Substitutions in a minibinder against sulfiredoxin

The surface that this binder covered on sulfiredoxin from Pterygota (winged insects) took in a helical stretch near the N-terminus, a patch of strands with both hydrophobic and charged side chains, a short helix near the C-terminus, and a glycine-containing loop that leads into another helix. The binder was a 70-residue minibinder with four helices. All structures and binding outcomes were estimated by computation, and none was measured.

Target sequence: MNNISKRLSLITRFIFINKSTVISRMNCDMTSIHSSQDAEIHDVPMNILLRPFPPDVNDEKVASLMETLSNPKTESLVPPIDVLWITGREGGDYYYSFGGCHRYTAHRRLGRHTIKAKLIKSTITDLRTYLGNSTPDLK

Starting binder sequence: DIAMFRAMSDEELSIAIDEAIDFVDKERPKMSARFRLEMGKSIVLAMRVAKKRNPKHYEELKKLFNELLD

Predicted starting complex, target first:
Amino acid sequence: MNNISKRLSLITRFIFINKSTVISRMNCDMTSIHSSQDAEIHDVPMNILLRPFPPDVNDEKVASLMETLSNPKTESLVPPIDVLWITGREGGDYYYSFGGCHRYTAHRRLGRHTIKAKLIKSTITDLRTYLGNSTPDLK
Amino acid sequence: DIAMFRAMSDEELSIAIDEAIDFVDKERPKMSARFRLEMGKSIVLAMRVAKKRNPKHYEELKKLFNELLD
């Protein structure tokens, strides 16, 4: 097996495992990875977002996004961020964001109160994958 | 899962992480949010294995992964 074929085999196994995990967690068919069952877009208050990782942003990218967001003709080109929605053990709701550093920063610098997000119903175990030993007890 | 990553050589693991990041980057608009979450978790687990083996290389992979989350 040559190096190209070996690399394809590795990525195929990676994708297969994740397709199986998505199907198991959502109890849906194999099309769910591209599915119309994707999360709905919400206007989420910026002040409820929990972002545990320090931002690492390029100021030029942030400035470009701020221009795009400020123009009514182009603002819709900025995709929603992904947000993990976790219900704690006593029923509290928690909203974790790990991606979208430039989009988040652009909204913050513009003084925006909300940001468009896809809410992904998630678990404390999902959060522990990102935070490890730093995972708080979510009540 | 983590056992699969532990069975990979350092080269195989590095290739798998790089290719997974590239795949998610190229297919992001077509992916559901759920699938992006699951791929992200798998990449983080693979990077954890890589960190134990070569901490300097892990920092390079972490930078690439952070750019992907954008």
């Amino acid at each position: 097996m040559n190096n190209i074929s070996k690399r394809l085999s590795l990525i195929t196994r990676f994708i297969f495992i994740n397709k199986s995990t998505v199907i198991s967690r959502m109890n849906c068919d194999m099309t769910s990875i591209h599915s119309s069952q994707d999360a709905e877009i919400h206007d989420v208050p910026m002040n409820i977002l929990l972002r545990p990782f320090p931002p690492d942003v390029n100021d030029e990218k942030v400035a470009s996004l701020m221009e795009t967001l400020s123009n009514p003709k182009t603002e819709s080109l900025v995709p929603p961020i992904d947000v993990l929605w976790i219900t704690g053990r006593e029923g509290g709701d928690y909203y974790y964001s790990f991606g979208g550093c430039h989009r988040y920063t652009a909204h913050r610098r513009l003084g925006r109160h909300t940001i468009k997000a896809k809410l992904i119903k998630s678990t404390i175990t999902d959060l522990r994958t990102y935070l490890g030993n730093s995972t708080p007890d979510l009540k | 899962d983590i056992a699969m990553f532990r069975a990979m050589s350092d080269e195989e693991l590095s290739i798998a992480i790089d290719e997974a990041i590239d795949f998610v980057d190229k297919e992001r608009p077509k992916m559901s949010a759920r699938f992006r979450l699951e791929m992200g978790k798998s990449i983080v687990l693979a990077m954890r294995v890589a960190k134990k083996r070569n901490p300097k290389h892990y920092e390079e992979l972490k930078k690439l992964f952070n750019e992907l989350l954008d």

In the starting model, the binder's first two helices lay against the target's N-terminal stretch. Helix 3 ran across the strand residues D82, L84 and I120 of the target and along its D126, T129 and Y130, while the binder's tail reached target residues F98 to R103. A script chose the substitutions, and each mutant was made from the working design, meaning the best design up to that point.

Should F35E/V44I/L61A be adopted, the prediction went, the target would be held more tightly. In helix 3, F35 had rested against target N18, K19, V22 and I33, and the glutamate kept only V22 and I33. The larger I44 sat on target T129 and Y130 as the valine had, and position 61 in helix 4 had no steady target contact in either form. Binder L37 also gained packing on target Y130. No single substitution could be credited, and all three entered the working design.

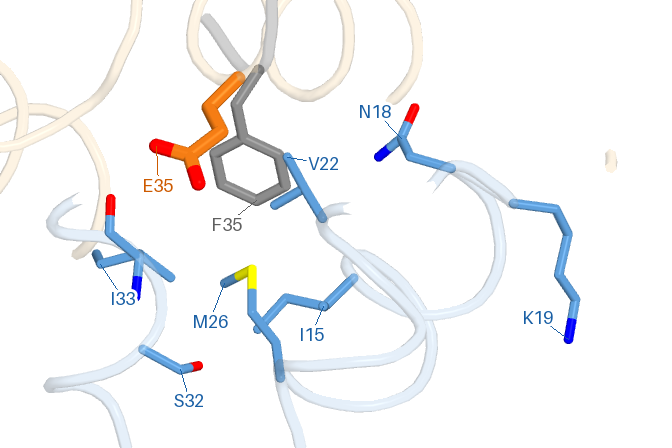
F35E is shown with target N18, K19, V22 and I33 among its neighbours, with the old side chain in gray, the new one in orange and target residues in blue. Throughout, dashed lines are the polar contacts of just the one model drawn; the text follows the consensus of the predictions, so the two can differ.

Predicted binding with K41T worsened sharply. K41, midway along helix 3, had formed a salt bridge with target D126 and lain against D126 and T129. With threonine there, the binder could not be placed on the target with confidence. A short, uncharged side chain presumably could replace neither the reach nor the charge of lysine, and K41 was kept.

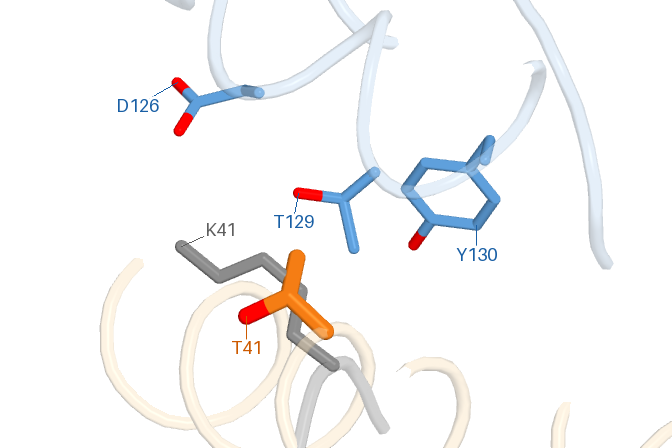
K41T is shown with target D126, T129 and Y130.

D70L, compared with the working design, was predicted to reduce affinity for the target. The binder's terminal aspartate had packed against and hydrogen bonded to target H102, with its backbone bonded to target R103. Leucine only grazed target F98, G99 and G100, which suggested that this polar site had little use for a hydrocarbon side chain. A salt bridge appeared between binder E67 and target K61, but the mutant was dropped.

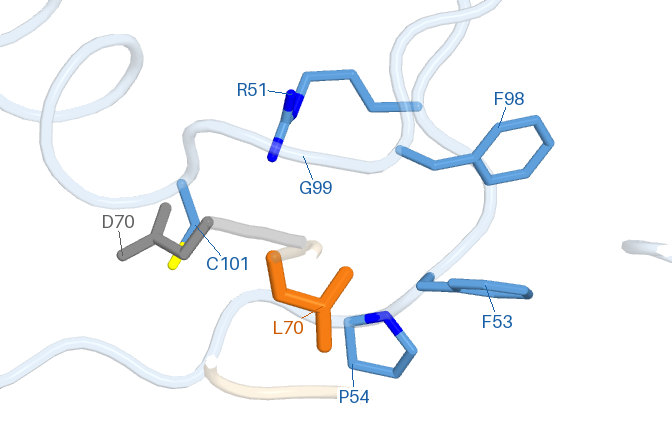
D70L is shown near target F98, G99 and C101, with the old binder laid onto the new pose.

In summary, E19D/R36E/E38D was a large predicted setback and was discarded. In helix 2, D19 kept the salt bridge to target R7. In helix 3, the shortened residue 38 lost its packing on target N18 and stayed near the like charge of target D126. Position 36 went from a salt bridge with target D82 to an acid facing that acid, and binder S32 and A33 lost hold of target D38. The charge reversal looked the likeliest cause, although this mutant did not isolate it.

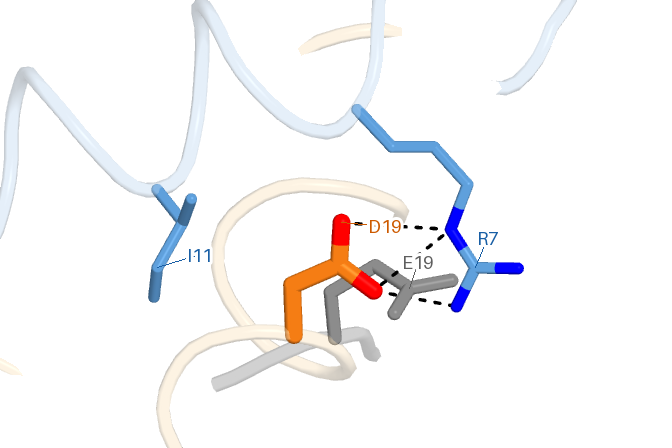
E19D is shown with target R7 and I11.

With R28G adopted, the target was expected to be held more tightly. Neither arginine nor glycine at this helix 2 position made steady contact with the target, so the effect seemed indirect. Helix 3 gained packing, with M39 on target N18, K41 on target Y130 and I44 on target F53, while the tail lost backbone hydrogen bonds to target G100 and R103. The contacts did not show how glycine brought this about. R28G joined the working design.

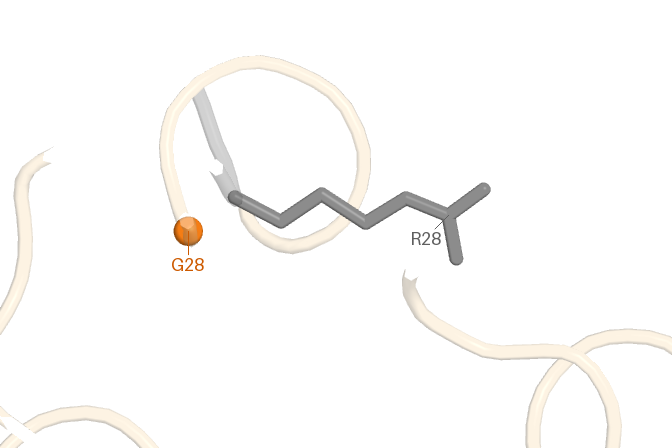
R28G is shown with no target residue close enough to be drawn.

Modelled binding with L69K became far worse. The backbone at this helix 4 position still bonded to target R103, and the lysine even added a salt bridge with target D82. Elsewhere, binder S42 and N66 lost hydrogen bonds to target N18 and R51 respectively, and binder I44 left target F53. The lysine may have competed with binder R36 for the same acid and unsettled the surrounding fit. Leucine stayed.

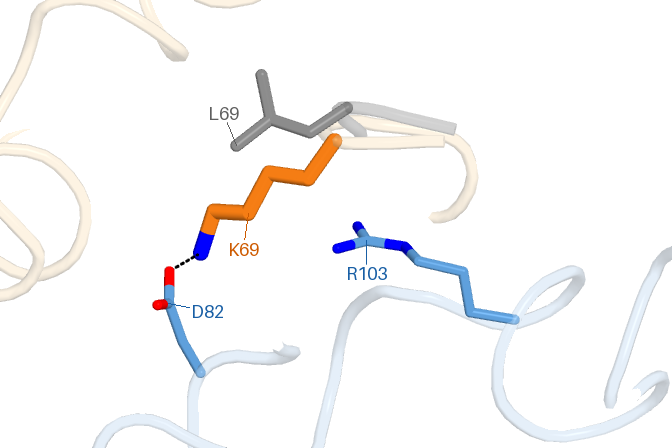
L69K is shown with target D82 and R103.

Relative to the working design, D70E was predicted to lower affinity. In that design, the aspartate hydrogen bonded to the backbone of target C101, H102 and R103, bonded to the H102 side chain and paired with the charge of R103. Glutamate was left with packing on target H102 and a bond from its own backbone to target R103, and the pose shifted. Exposed backbone amides at the start of a helix suit a carboxylate, and an extra methylene probably put it out of position. D70 was retained.

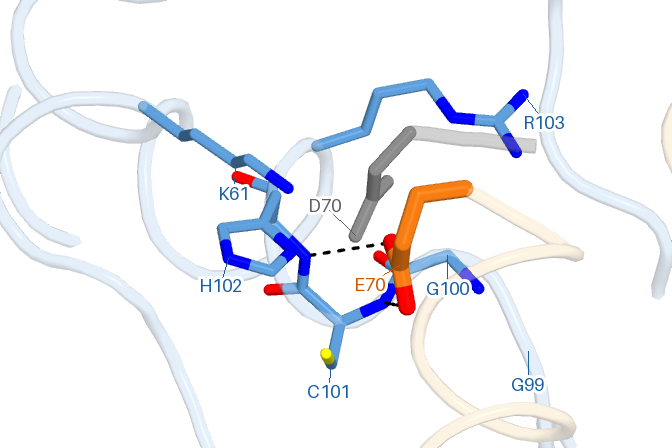
D70E is shown with target G100, C101, H102 and R103.

The computed verdict on M39F/I44V/A61L was a large setback, and the mutant was set aside. F39 in helix 3 kept its backbone bond to target N18 but lost the packing that methionine had made there. V44 stayed on target T129 and Y130 without reaching F53. L61 made no steady target contact, yet its helix 4 neighbours K63 and N66 lost contacts with target D56, R51 and P54. The cost could not be divided among the three substitutions.

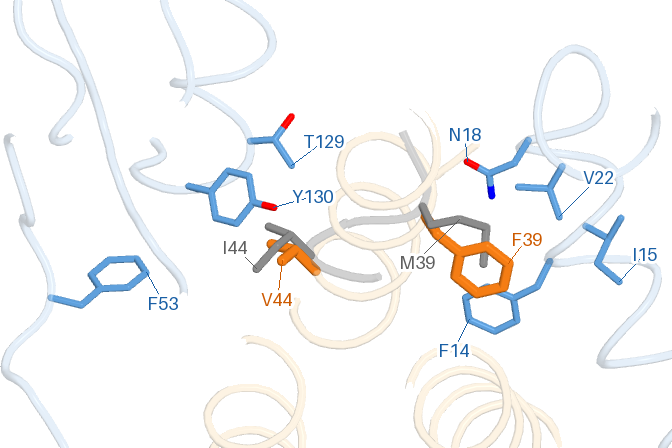
M39F and I44V are shown with target F14, N18, F53, T129 and Y130.

Had E35K been adopted, the target would have been held about equally tightly, according to the prediction. Residue 35 had no steady target contact in this working design, and reversing its charge created none. Binder M39 and S42 lost hydrogen bonds to target N18, and binder I43 left target F14, at no evident cost. The working design kept E35.

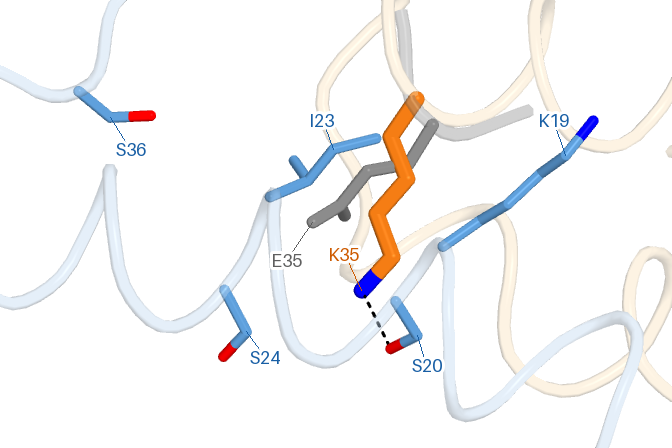
E35K is shown with target K19, S20, I23, S24 and S36.

Computed binding with D70I worsened. Isoleucine merely brushed target D82, G99, G100 and R103, giving up the aspartate's hydrogen bonds and salt bridge along target C101 to R103. As with leucine, binder E67 paired with target K61, apparently without making up the loss. Taken together, the replacements pointed to a need for a short polar side chain, and aspartate remained.

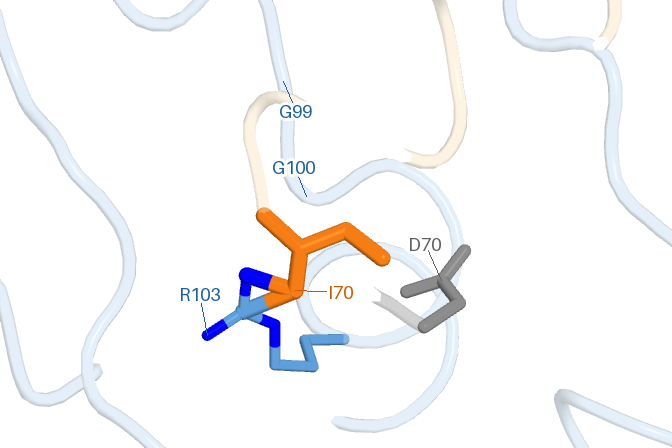
D70I is shown near target G99, G100 and R103, with the old binder laid onto the new pose.

R36Q, set against the working design, was predicted to reduce affinity greatly. Arginine had formed a salt bridge with target D82 despite the nearby positive charge of target K118, whereas glutamine found no steady partner. The neighbouring binder residues also came away, S32 and A33 from target D38 and R34 from target I120. The salt bridge therefore seemed to anchor the start of helix 3, which also fitted the earlier mutant containing R36E. R36 was kept.

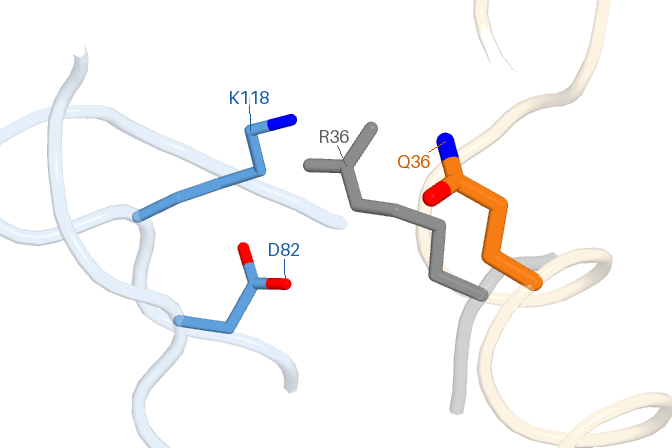
R36Q is shown with target D82 and K118.

E19D on its own amounted to a neutral change in predicted binding. Glutamate had paired with target R7 and touched target I11, and the shorter aspartate hydrogen bonded to target S9 instead. Binder F5 and F23 lost packing on target F14 and I15 respectively. This tolerance suggested that the loss with E19D/R36E/E38D had come mainly from helix 3. E19D was not carried forward.

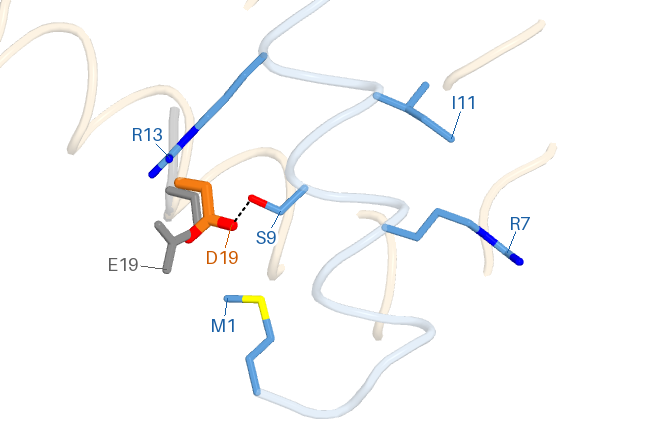
E19D is shown with target R7, S9, I11 and R13.

With F65Y in place, the target was expected to be held far more weakly. F65 in helix 4 had rested on target Y130, but tyrosine made no steady contact, the pose shifted, and binder I44 lost target F53. The two side chains differ only by a hydroxyl, so the likely explanation was that this hydrophobic patch offered it no room or no hydrogen-bond partner. Phenylalanine stayed.

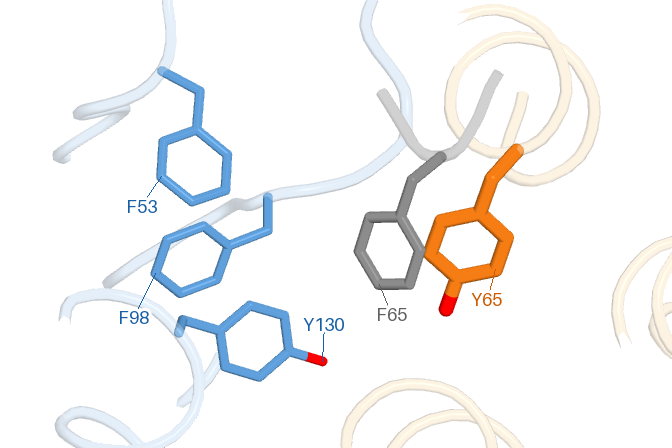
F65Y is shown with target F53, F98 and Y130.

Predicted binding with I21K improved. Position 21 in helix 2 had no steady target contact before or after, but the pose shifted. Binder I15 gained packing on target L8, binder L69 met target F98, and the backbone of binder L37 bonded to target Y130. Meanwhile binder M4 left target R13 and I17, and binder E19 lost its salt bridge with target R7. The benefit may have come from this reseating, though the contacts did not explain why lysine prompted it. I21K entered the working design.

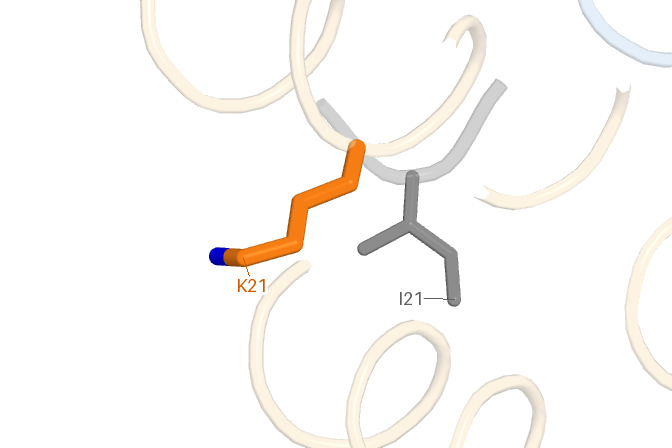
I21K is shown with the old binder laid onto the new pose and no target residue close enough to be drawn.

I44V, compared with the new working design, was predicted to preserve affinity. Isoleucine had touched target F53 and Y130, and valine, one carbon smaller, kept only Y130. The reach to target F53 thus seemed dispensable in this pose, making I44V a less likely cause of the loss with M39F/I44V/A61L. The working design kept I44.

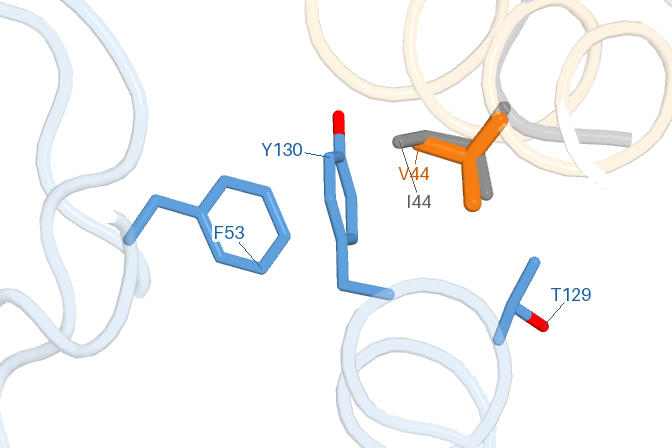
I44V is shown with target F53, T129 and Y130.

The prediction for K41H/I43V/L45V was a severe setback, with no reliable placement of the binder. All three positions lay in helix 3, where K41 had paired with target D126 and lain along T129 and Y130, I43 had touched target F16, and L45 had touched target T129. Histidine is shorter than lysine and mostly uncharged, so the result echoed K41T, although the smaller valines, which favor helices less, could also have contributed. None was kept.

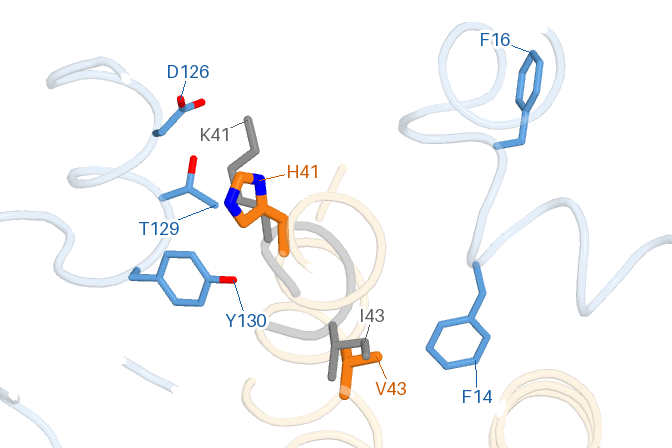
K41H and I43V are shown with target F14, F16, D126, T129 and Y130.

Had M31Y/L37R/A46Y been adopted, the modelled hold on the target would have been far weaker. In the loop before helix 3, Y31 lost the methionine's glancing contact with target R25 and D38. Within the helix, L37 had sat on target L84 and I120, and arginine kept I120 and paired with target D82 but lost L84 and the backbone bond to target Y130. Y46 lost the contact that alanine had made with target F16, and the pose shifted. Charge on a hydrophobic patch and bulk at a close contact were both plausible causes, and the mutant was dropped.

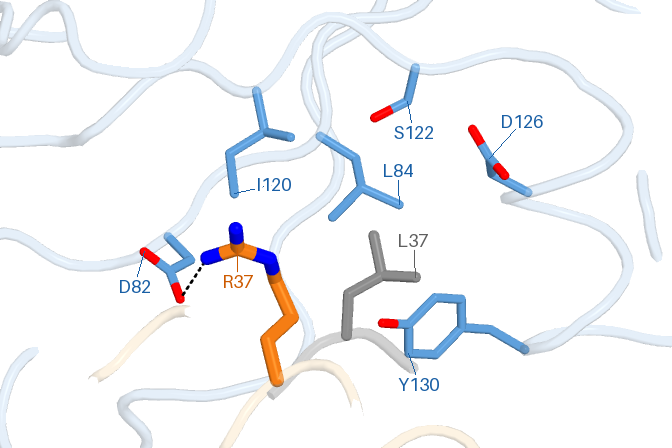
L37R is shown with target D82, L84, I120 and Y130.

The best design overall carried I21K/R28G/F35E/V44I/L61A. It was predicted to bind far better than the starting design, and its interface was modelled with confidence.

Final binder sequence: DIAMFRAMSDEELSIAIDEAKDFVDKEGPKMSARERLEMGKSIILAMRVAKKRNPKHYEEAKKLFNELLD

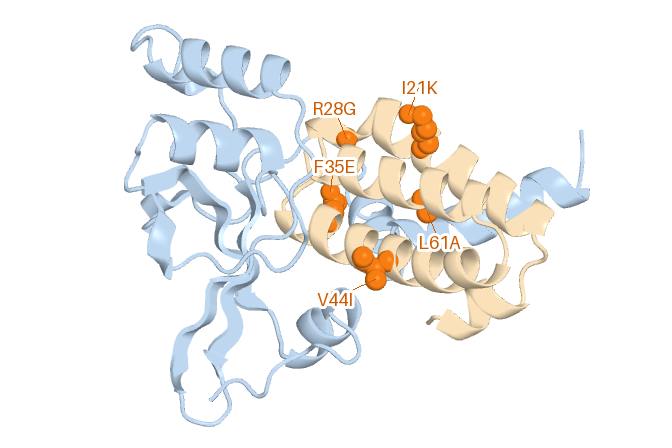
The whole final complex is shown with the target in pale blue, the binder in pale orange and the side chains that differ from the start as orange spheres.

The predictions favored a binder anchored through helix 3 by two long, positive side chains, R36 against target D82 and K41 against target D126. Around them lay hydrophobic contacts, with binder L37 on target L84 and I120, binder L45 on target T129, and binder M39, I43 and A46 around target F16, although these were only changed in combination. Near target F53 and Y130, the predictions favored phenylalanine at binder position 65 and accepted isoleucine or valine at 44. At the tail they preferred leucine at 69, beside target F98 and G99, and aspartate at 70, hydrogen bonded to target H102.

Binder positions 19 and 35, which faced the target's N-terminal region, tolerated the single substitutions tried, and lysine at 21 and glycine at 28 were favored without steady contacts of their own. The changes to avoid, by these predictions, were removing the positive charge at 36 or 41, adding a hydroxyl at 65, placing lysine at 69, and making residue 70 longer or hydrophobic, even where a new salt bridge appeared in exchange.